The target is a DUF3574 domain-containing protein from Sphingomonadales.

Target sequence: MEYTHISRIYFGMAIPSGGAVSKEDWAAFEAENIAAYFPDGYTVLPAEGAWRDTDTGQTIHEPTIVVEVAHDGSAQTQAAIRIVATIYKTLFHQQAVMVQTARAEVGFI

Starting binder sequence: MDERIKKAFEELRENVSDVSLELALHAYKVLERLAKERGAELYVEKISKEEYDEAVNSDSEGDYVYLRVRYRKGDEEETLYILAPRR

In silico complex, binder last:
Amino acid sequence: MEYTHISRIYFGMAIPSGGAVSKEDWAAFEAENIAAYFPDGYTVLPAEGAWRDTDTGQTIHEPTIVVEVAHDGSAQTQAAIRIVATIYKTLFHQQAVMVQTARAEVGFI
Amino acid sequence: MDERIKKAFEELRENVSDVSLELALHAYKVLERLAKERGAELYVEKISKEEYDEAVNSDSEGDYVYLRVRYRKGDEEETLYILAPRR
Repeated sequence: MEYTHISRIYFGMAIPSGGAVSKEDWAAFEAENIAAYFPDGYTVLPAEGAWRDTDTGQTIHEPTIVVEVAHDGSAQTQAAIRIVATIYKTLFHQQAVMVQTARAEVGFI
Repeated sequence: MDERIKKAFEELRENVSDVSLELALHAYKVLERLAKERGAELYVEKISKEEYDEAVNSDSEGDYVYLRVRYRKGDEEETLYILAPRR
């Protein structure tokens, strides 16, 4: 694979109906889906997010897990990113999953 | 309906690599499990390159089979677009 892109997928851990994605739920989602679609490697970054809930107008703070993937920008890789984001959105009733993709020079030394 | 979905994926088996087929089946199986657990409906159809590219805002250069999977329960609706390279 020729690495020319970096994608970041932002997985918010709050569940709109109440509660949160547990460590166990994340581990299961990661093992079943992230590992399946990105077998060549990915990085998991713990983070904190804040965003305004457009329904209530209030700012929500939530733990967030960011999955970062270096890739070739192929249609297949872009599809894989959409698939894992959509599965997570459906599984944990998210309003949206933010995905950022940028061109990058990626090297391994 | 299950039989028609099975037949659609069996037809893909003739035209796509084993890895691409397995990843497409994985995505479908995850949504199928959720739909069964939640009493949701799942719809699968083959779509054109033009429809796929417009929906995901891309230019899928190459030779692919394109699928749309729709998950629906009441007001909840999710759409998954699957792209499988032909071998």

All structures and changes in binding described here are computed predictions, not laboratory measurements.

## Step 1: Helix 2 and strand 3

A27R/E76D/E78S is predicted to bind far worse than the starting design, with no reliable bound arrangement. In the parent, A27 makes a backbone hydrogen bond to target Y37, a close approach that may leave little room for arginine. Binder E78 rests against target K89 and T90 and forms a salt bridge with K89, which serine cannot reproduce. Binder E76 only grazes the target.

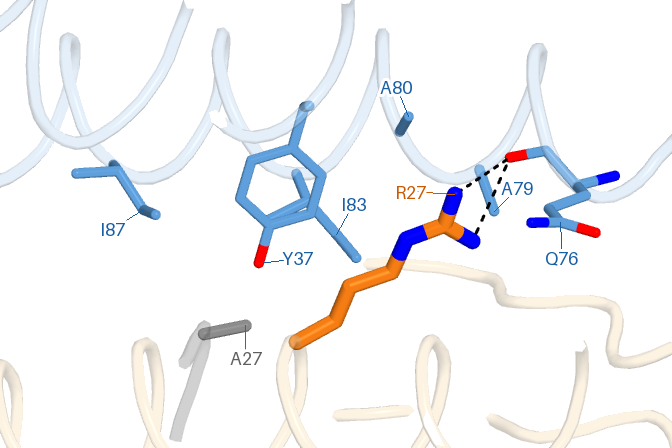
A27R near target Y37, I83 and I87, with the old side chain gray, the new one orange and target residues blue. Here and below, any dashes link polar atoms that lie close in one sampled model; the text counts only contacts that most of the models share.

## Step 2: Positions 31, 64 and 81

With L31R/Y64F/Y81L, predicted binding is much worse and the binder finds no convincing placement. Parent L31 lies against target T90, Y64 meets target Q76, and Y81 brushes target I83. Putting a long, charged arginine in leucine's packing site is a plausible cause, though the substitutions cannot be separated.

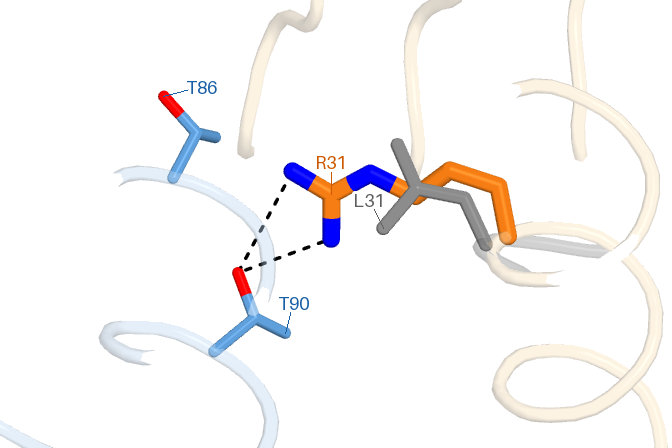
L31R beside target T86 and T90.

## Step 3: Helix 2 and strand 2

A27H/L34E/Y64V is also predicted to bind far worse, and its docking is uncertain. Histidine adds bulk where binder A27 approaches target Y37. Glutamate brings charge where binder L34 touches target T90 and L91, and valine removes the ring that meets target Q76. Burying a carboxylate without a partner is generally costly, but any of these could contribute.

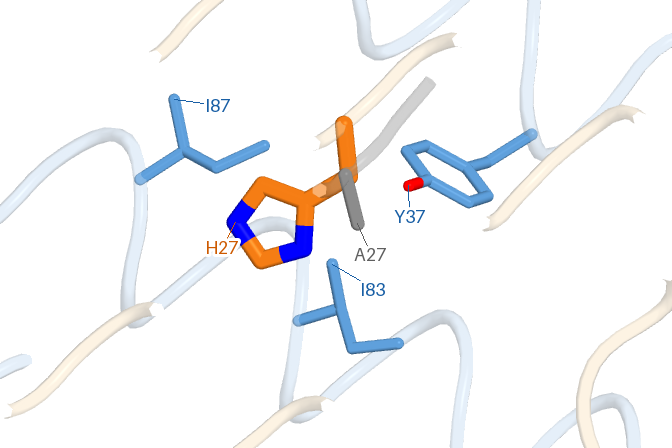
A27H among target Y37, I83 and I87.

## Step 4: A loop and two aromatic residues

D59E/Y64F/Y81W is predicted to bind better and becomes the parent. Without its hydroxyl, binder residue 64 moves its contact from target Q76 to A75, whose methyl group suits a nonpolar ring. W81 lightly touches target A79 as well as I83, while residue 59 has no lasting contact before or after. The gain belongs to the set, but it suggests that Y64F alone does not explain step 2.

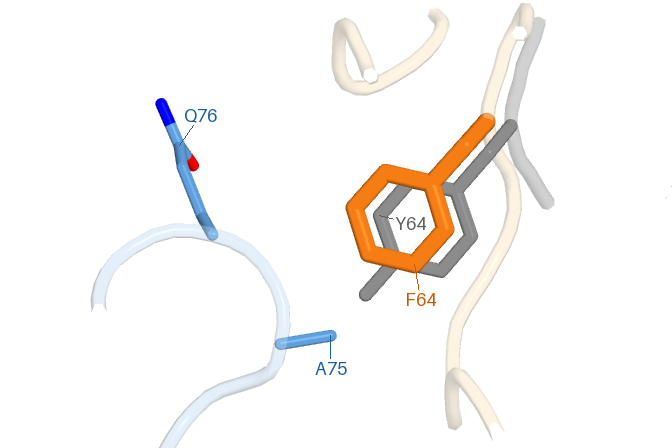
Y64F beside target A75 and Q76.

## Step 5: Positions 20, 31, 44 and 78

Predicted binding improves with S20A/L31V/V44G/E78N, and all four are carried forward. The binder shifts on the target. Its N78 keeps contact with target T90 but gives up the salt bridge to K89, V31 loses T90, A20 begins to graze target Q76, and G44 remains out of contact.

Elsewhere, binder V19 gains target Q76, and L23 trades its backbone hydrogen bond to target Y37 for packing against A79 and A80. Binder H26 and R33 lose their polar links to target E32. The new packing may outweigh these losses.

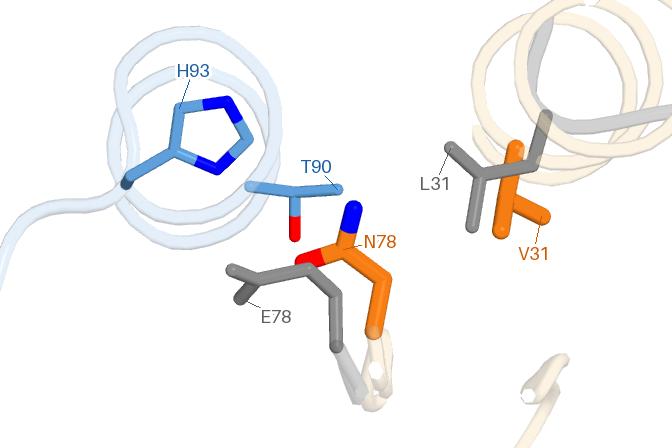
E78N and L31V near target T90 and H93, with the old binder overlaid on the new pose.

## Step 6: Positions 20, 64, 83 and 85

A20S/F64L/L83R/P85A is predicted to bind much worse, leaving no dependable complex. In the parent, F64 and P85 cover target A75, with P85 also reaching Q76 and A79, while L83 nestles against target A79, R82 and I83. The variant shrinks both rings to smaller side chains and places a positive charge near target R82, probably spoiling this patch. A20S merely restores the starting residue.

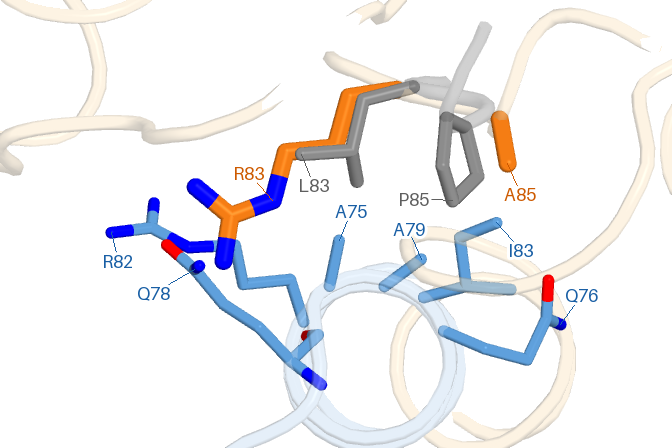
L83R and P85A near target A75, Q76, A79, R82 and I83, with the designs overlaid.

## Step 7: Positions 23, 27, 61 and 83

For L23M/A27E/E61L/L83N, the prediction is far worse binding with no settled orientation. Parent L23 contacts target Y37, A79, A80 and I83, and A27 meets target I87. Glutamate at 27 and asparagine at 83 bring polar groups to largely nonpolar surfaces, a likely penalty. Binder E61 bonds to target Q78 through its backbone, so leucine's effect is harder to read.

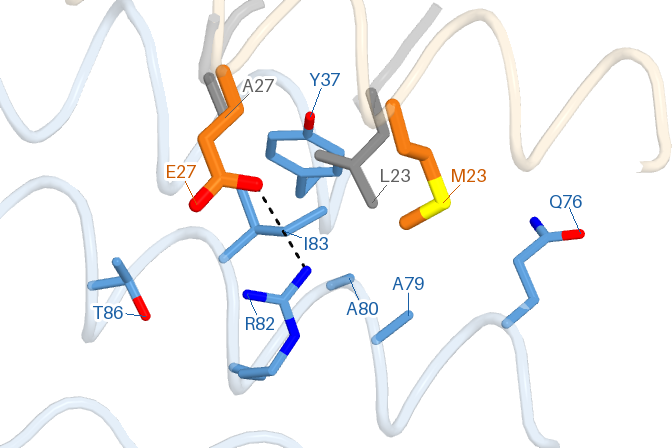
L23M and A27E near target Y37, A79, A80 and I83.

## Step 8: Histidine and two glutamates

H26I/E61Q/E76N is predicted to bind far worse, without a credible bound pose. Parent H26 both hydrogen-bonds to target N33 and leans on target Y37, and isoleucine could do only the latter. The other substitutions remove negative charges from binder residues near target Q78 and H93, and may share the blame.

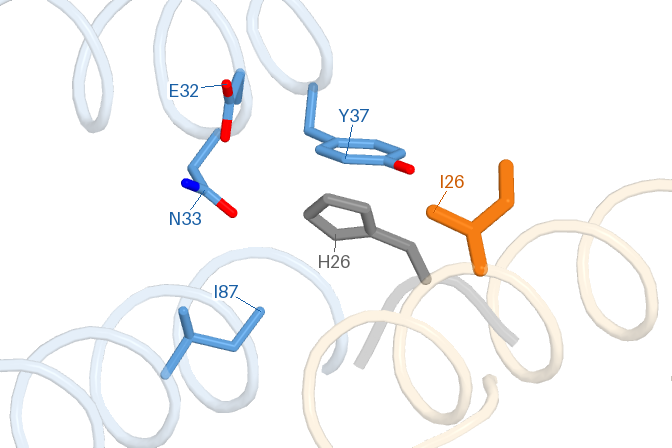
H26I near target E32, N33, Y37 and I87, with the designs overlaid.

## Step 9: Positions 33, 60, 61 and 79

Predicted binding drops sharply with R33W/S60R/E61Q/T79L, and the binder's position becomes uncertain. Parent R33 has no stable contact, T79 just reaches target T90, and S60 skims target Q78 and R82. These light contacts explain little, although S60R and E61Q together make the loop more positive and might repel target R82.

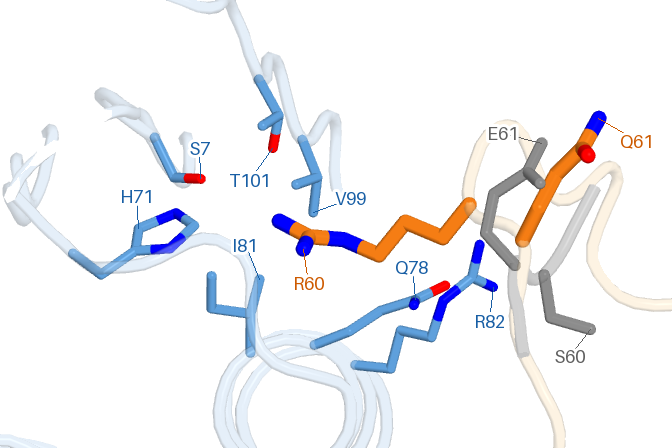
E61Q and S60R near target Q78, I81 and R82, with the designs overlaid.

## Step 10: Positions 29, 34 and 43

K29R/L34A/Y43S is predicted to bind better and becomes the new parent. Binder residues 29 and 43 make no steady contact in either form, and A34 only brushes target L91, where leucine packed. Elsewhere, binder L23 regains its backbone hydrogen bond to target Y37 while leaving A79, A80 and I83, and H26 again bonds to the backbone of target E32 and rests against it. A small, uncharged residue at 34 may let the helix settle differently, though its effect is not isolated.

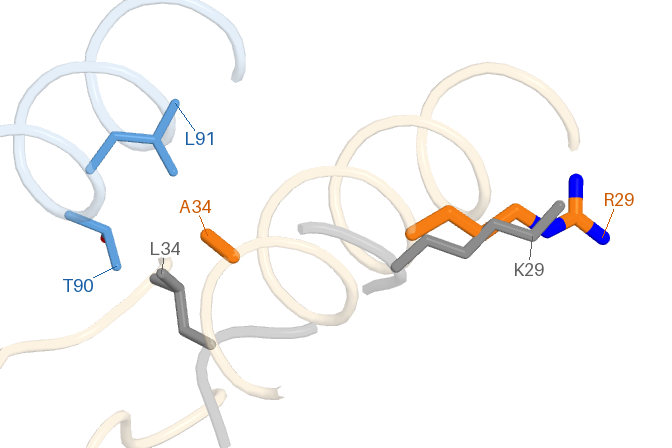
L34A and K29R, shown with target T90 and L91.

## Step 11: Positions 31, 64 and 85

V31A/F64E/P85I is predicted to bind much worse, with no trustworthy docking. In the current parent, V31 touches target T90, a contact alanine may be too short to keep. Binder F64 and P85 both meet target A75. Glutamate offers that surface charge in place of a ring, and isoleucine removes proline's backbone constraint.

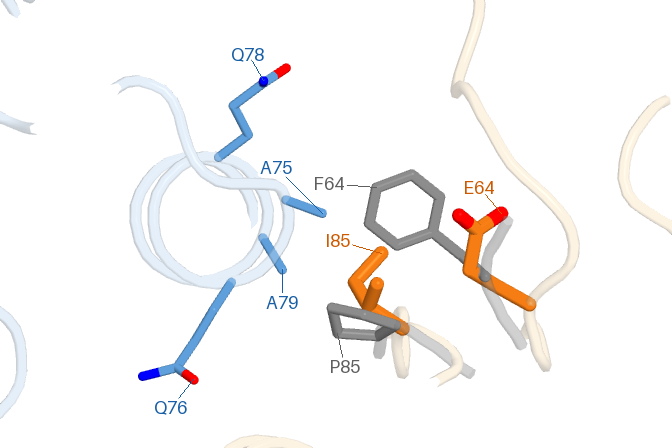
P85I and F64E near target A75, Q76, Q78 and A79.

## Step 12: Arginine and two leucines

R33T/L80M/L83K yields far worse predicted binding and no well-defined complex. Threonine cannot maintain the salt bridge that binder R33 now makes with target E32. Binder L80 fits against target T86 and I87, where flexible methionine may sit less snugly. Lysine at 83, like arginine earlier, brings positive charge toward target R82.

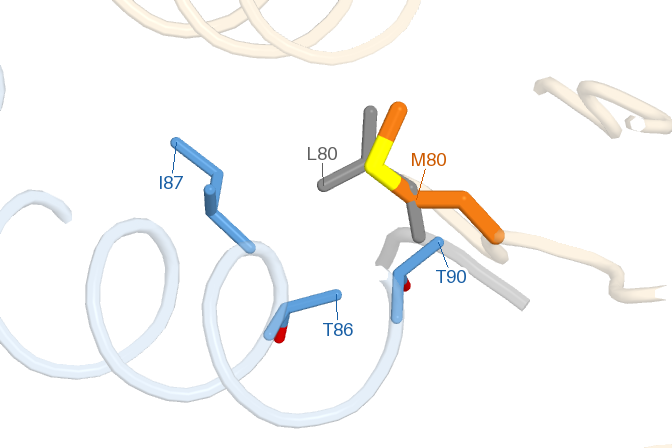
L80M beside target T86, I87 and T90.

## Step 13: Arginine and three aromatic residues

R38I/Y52Q/Y71L/W81Y is predicted to bind far worse, and no placement is reliable. Isoleucine cannot replace the hydrogen bond from binder R38 to the backbone of target L91. The others remove or shrink rings: Y52 lies along and hydrogen-bonds to target R82, Y71 covers target T90, and W81 covers target T86. The losses may be cumulative.

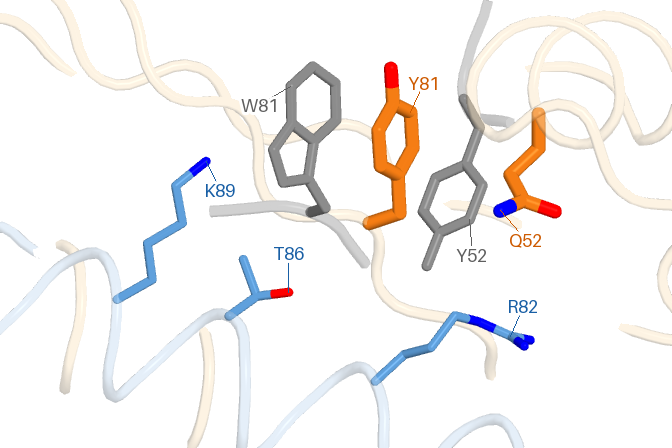
W81Y and Y52Q near target R82, T86 and K89.

## Step 14: Positions 19, 23 and 59

V19A/L23T/E59W is predicted to bind about as well as the parent, which is retained. Binder T23 still touches target Y37, and exchanges the backbone bond there for contact with I83 and a hydrogen bond to Q76. A19 still grazes target Q76, and W59 preserves the backbone bond to target R82. Binder P85 gains target A79, while A27, Y52 and W81 lose contacts with target Y37, R82 and T86, respectively. Gains and losses appear to balance.

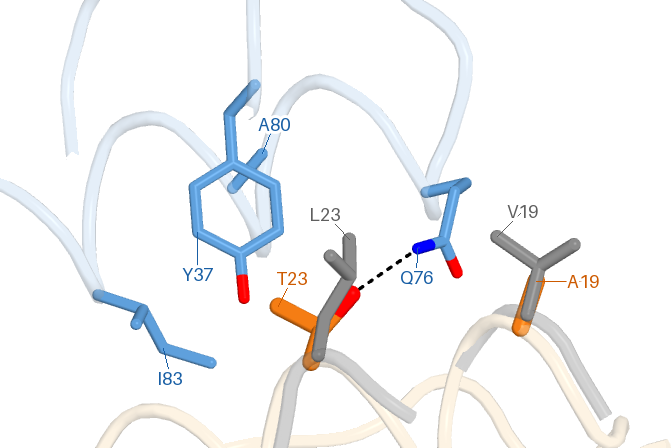
L23T and V19A near target Y37, Q76, A80 and I83.

## Step 15: Positions 33, 52, 61 and 79

With R33E/Y52T/E61I/T79A, the binder shifts and is predicted to bind far worse. Charge reversal at 33 ends the salt bridge to target E32, T52 loses target R82, and I61 loses target Q78. Binder A79 keeps a backbone bond to target T86, but not those to K89 and T90. Binder H26 and A27 also lose contacts with target Y37. New links from binder R38 to target T90 and H93 apparently cannot compensate.

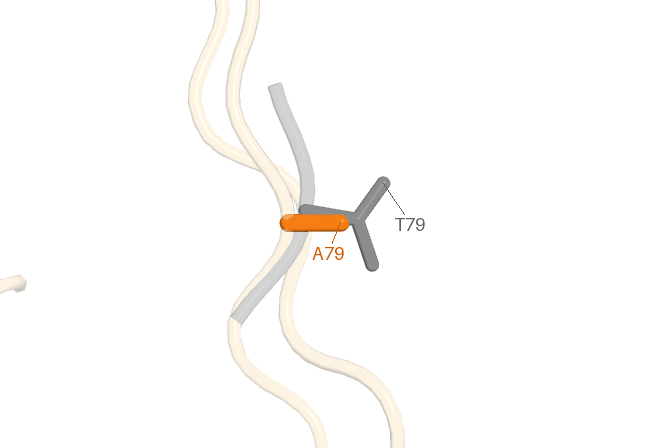
T79A with the old binder overlaid on the new pose, and no target residue close enough to draw.

## Step 16: Positions 20, 58 and 80

Much worse binding is predicted for A20R/S58D/L80Y, which has no convincing bound arrangement. Tyrosine may crowd the site where binder L80 meets target T86 and I87 and makes a backbone bond to T90. Arginine adds bulk near target Q76. Aspartate could in principle preserve binder S58's hydrogen bond to target R82, so its role is unclear.

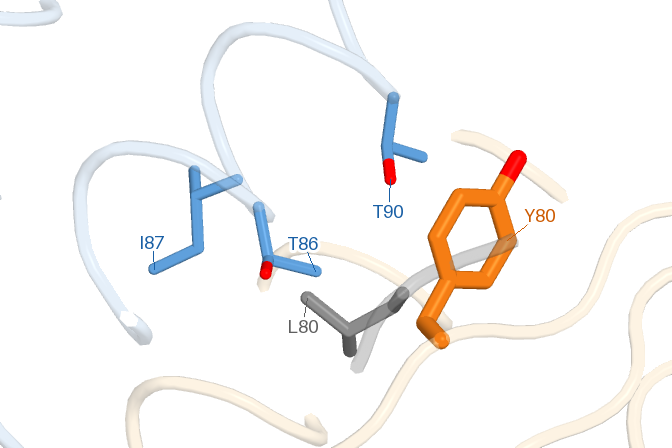
L80Y beside target T86, I87 and T90.

## Step 17: The loop and two strands

S58Q/S60Y/Y71N/E76L is predicted to bind far worse, with its docking unresolved. Both loop serines give way to larger residues close to target R82, possibly disrupting S58's hydrogen bond. Asparagine removes binder Y71's ring from target T90, and leucine cannot reproduce the hydrogen bond from binder E76 to target H93.

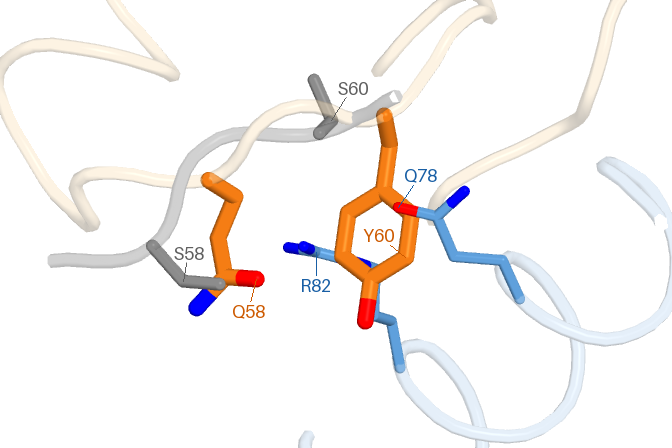
S60Y and S58Q near target Q78 and R82, with the designs overlaid.

## Step 18: Positions 52, 58, 79 and 81

Y52E/S58E/T79Y/W81Q makes predicted binding much worse. Neither new glutamate holds target R82, suggesting that opposite charge alone cannot replace the fit of tyrosine and serine. Binder Y79 retains only the backbone bond to target T90, and Q81 keeps its backbone bond to target T86 but loses the packing. Helix 2 gives up backbone bonds involving target Y37 and E32, although L23 gains target A79 and A80 and H26 hydrogen-bonds to Y37.

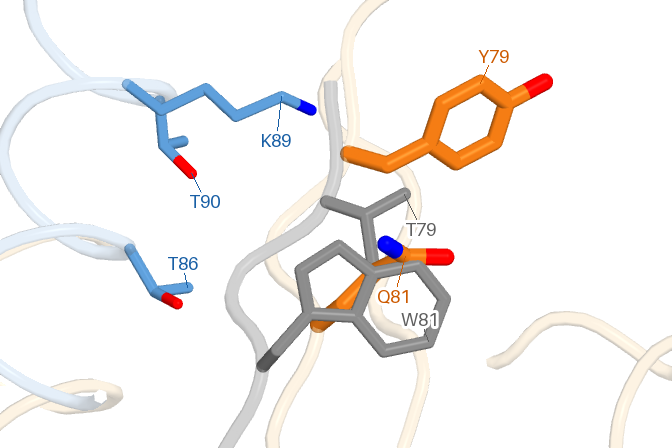
T79Y and W81Q beside target T86, K89 and T90.

## The resulting design

The best design comes from step 10 and carries the substitutions of steps 4, 5 and 10. It is predicted to bind far better than the start, with a confidently modelled interface.

Final binder sequence: MDERIKKAFEELRENVSDVALELALHAYRVVERAAKERGAELSGEKISKEEYDEAVNSESEGDFVYLRVRYRKGDEENTLWILAPRR

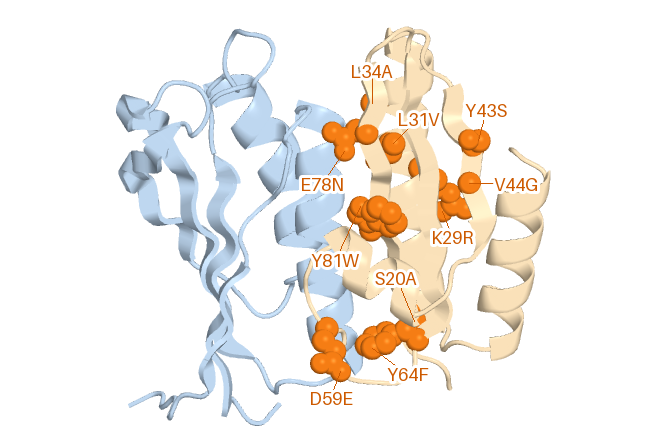
The final complex, with the target pale blue, the binder pale orange and side chains that differ from the start as orange spheres.

## What the target asks of a binder

Because every step combines substitutions, individual preferences remain inferences. On binder helix 2, the predictions favor small A27 beside target Y37 and I87, H26 bonding to target E32 and N33, R33 pairing with E32, and R38 reaching the backbone of target L91. Modest nonpolar residues at 30, 31 and 34 suit the surface around target T90 and L91, while position 23 accommodates leucine or threonine.

Binder strand 3 makes backbone hydrogen bonds from T79, L80 and W81 to target T86, K89 and T90. Polar N78 bonds to target K89 and the backbone of Q94, and E76 to target H93. Nonpolar F64, L80, L83 and P85 cover the target helix from A75 to I87, with aromatic Y71 and W81 against T90 and T86. Target R82 is best served by binder Y52, S58 and the backbone of residue 59.

The predictions argue against bulk at binder position 27, charge at packing positions 31, 34, 64 and 83, and trading the well-fitted partners of target R82 for glutamates.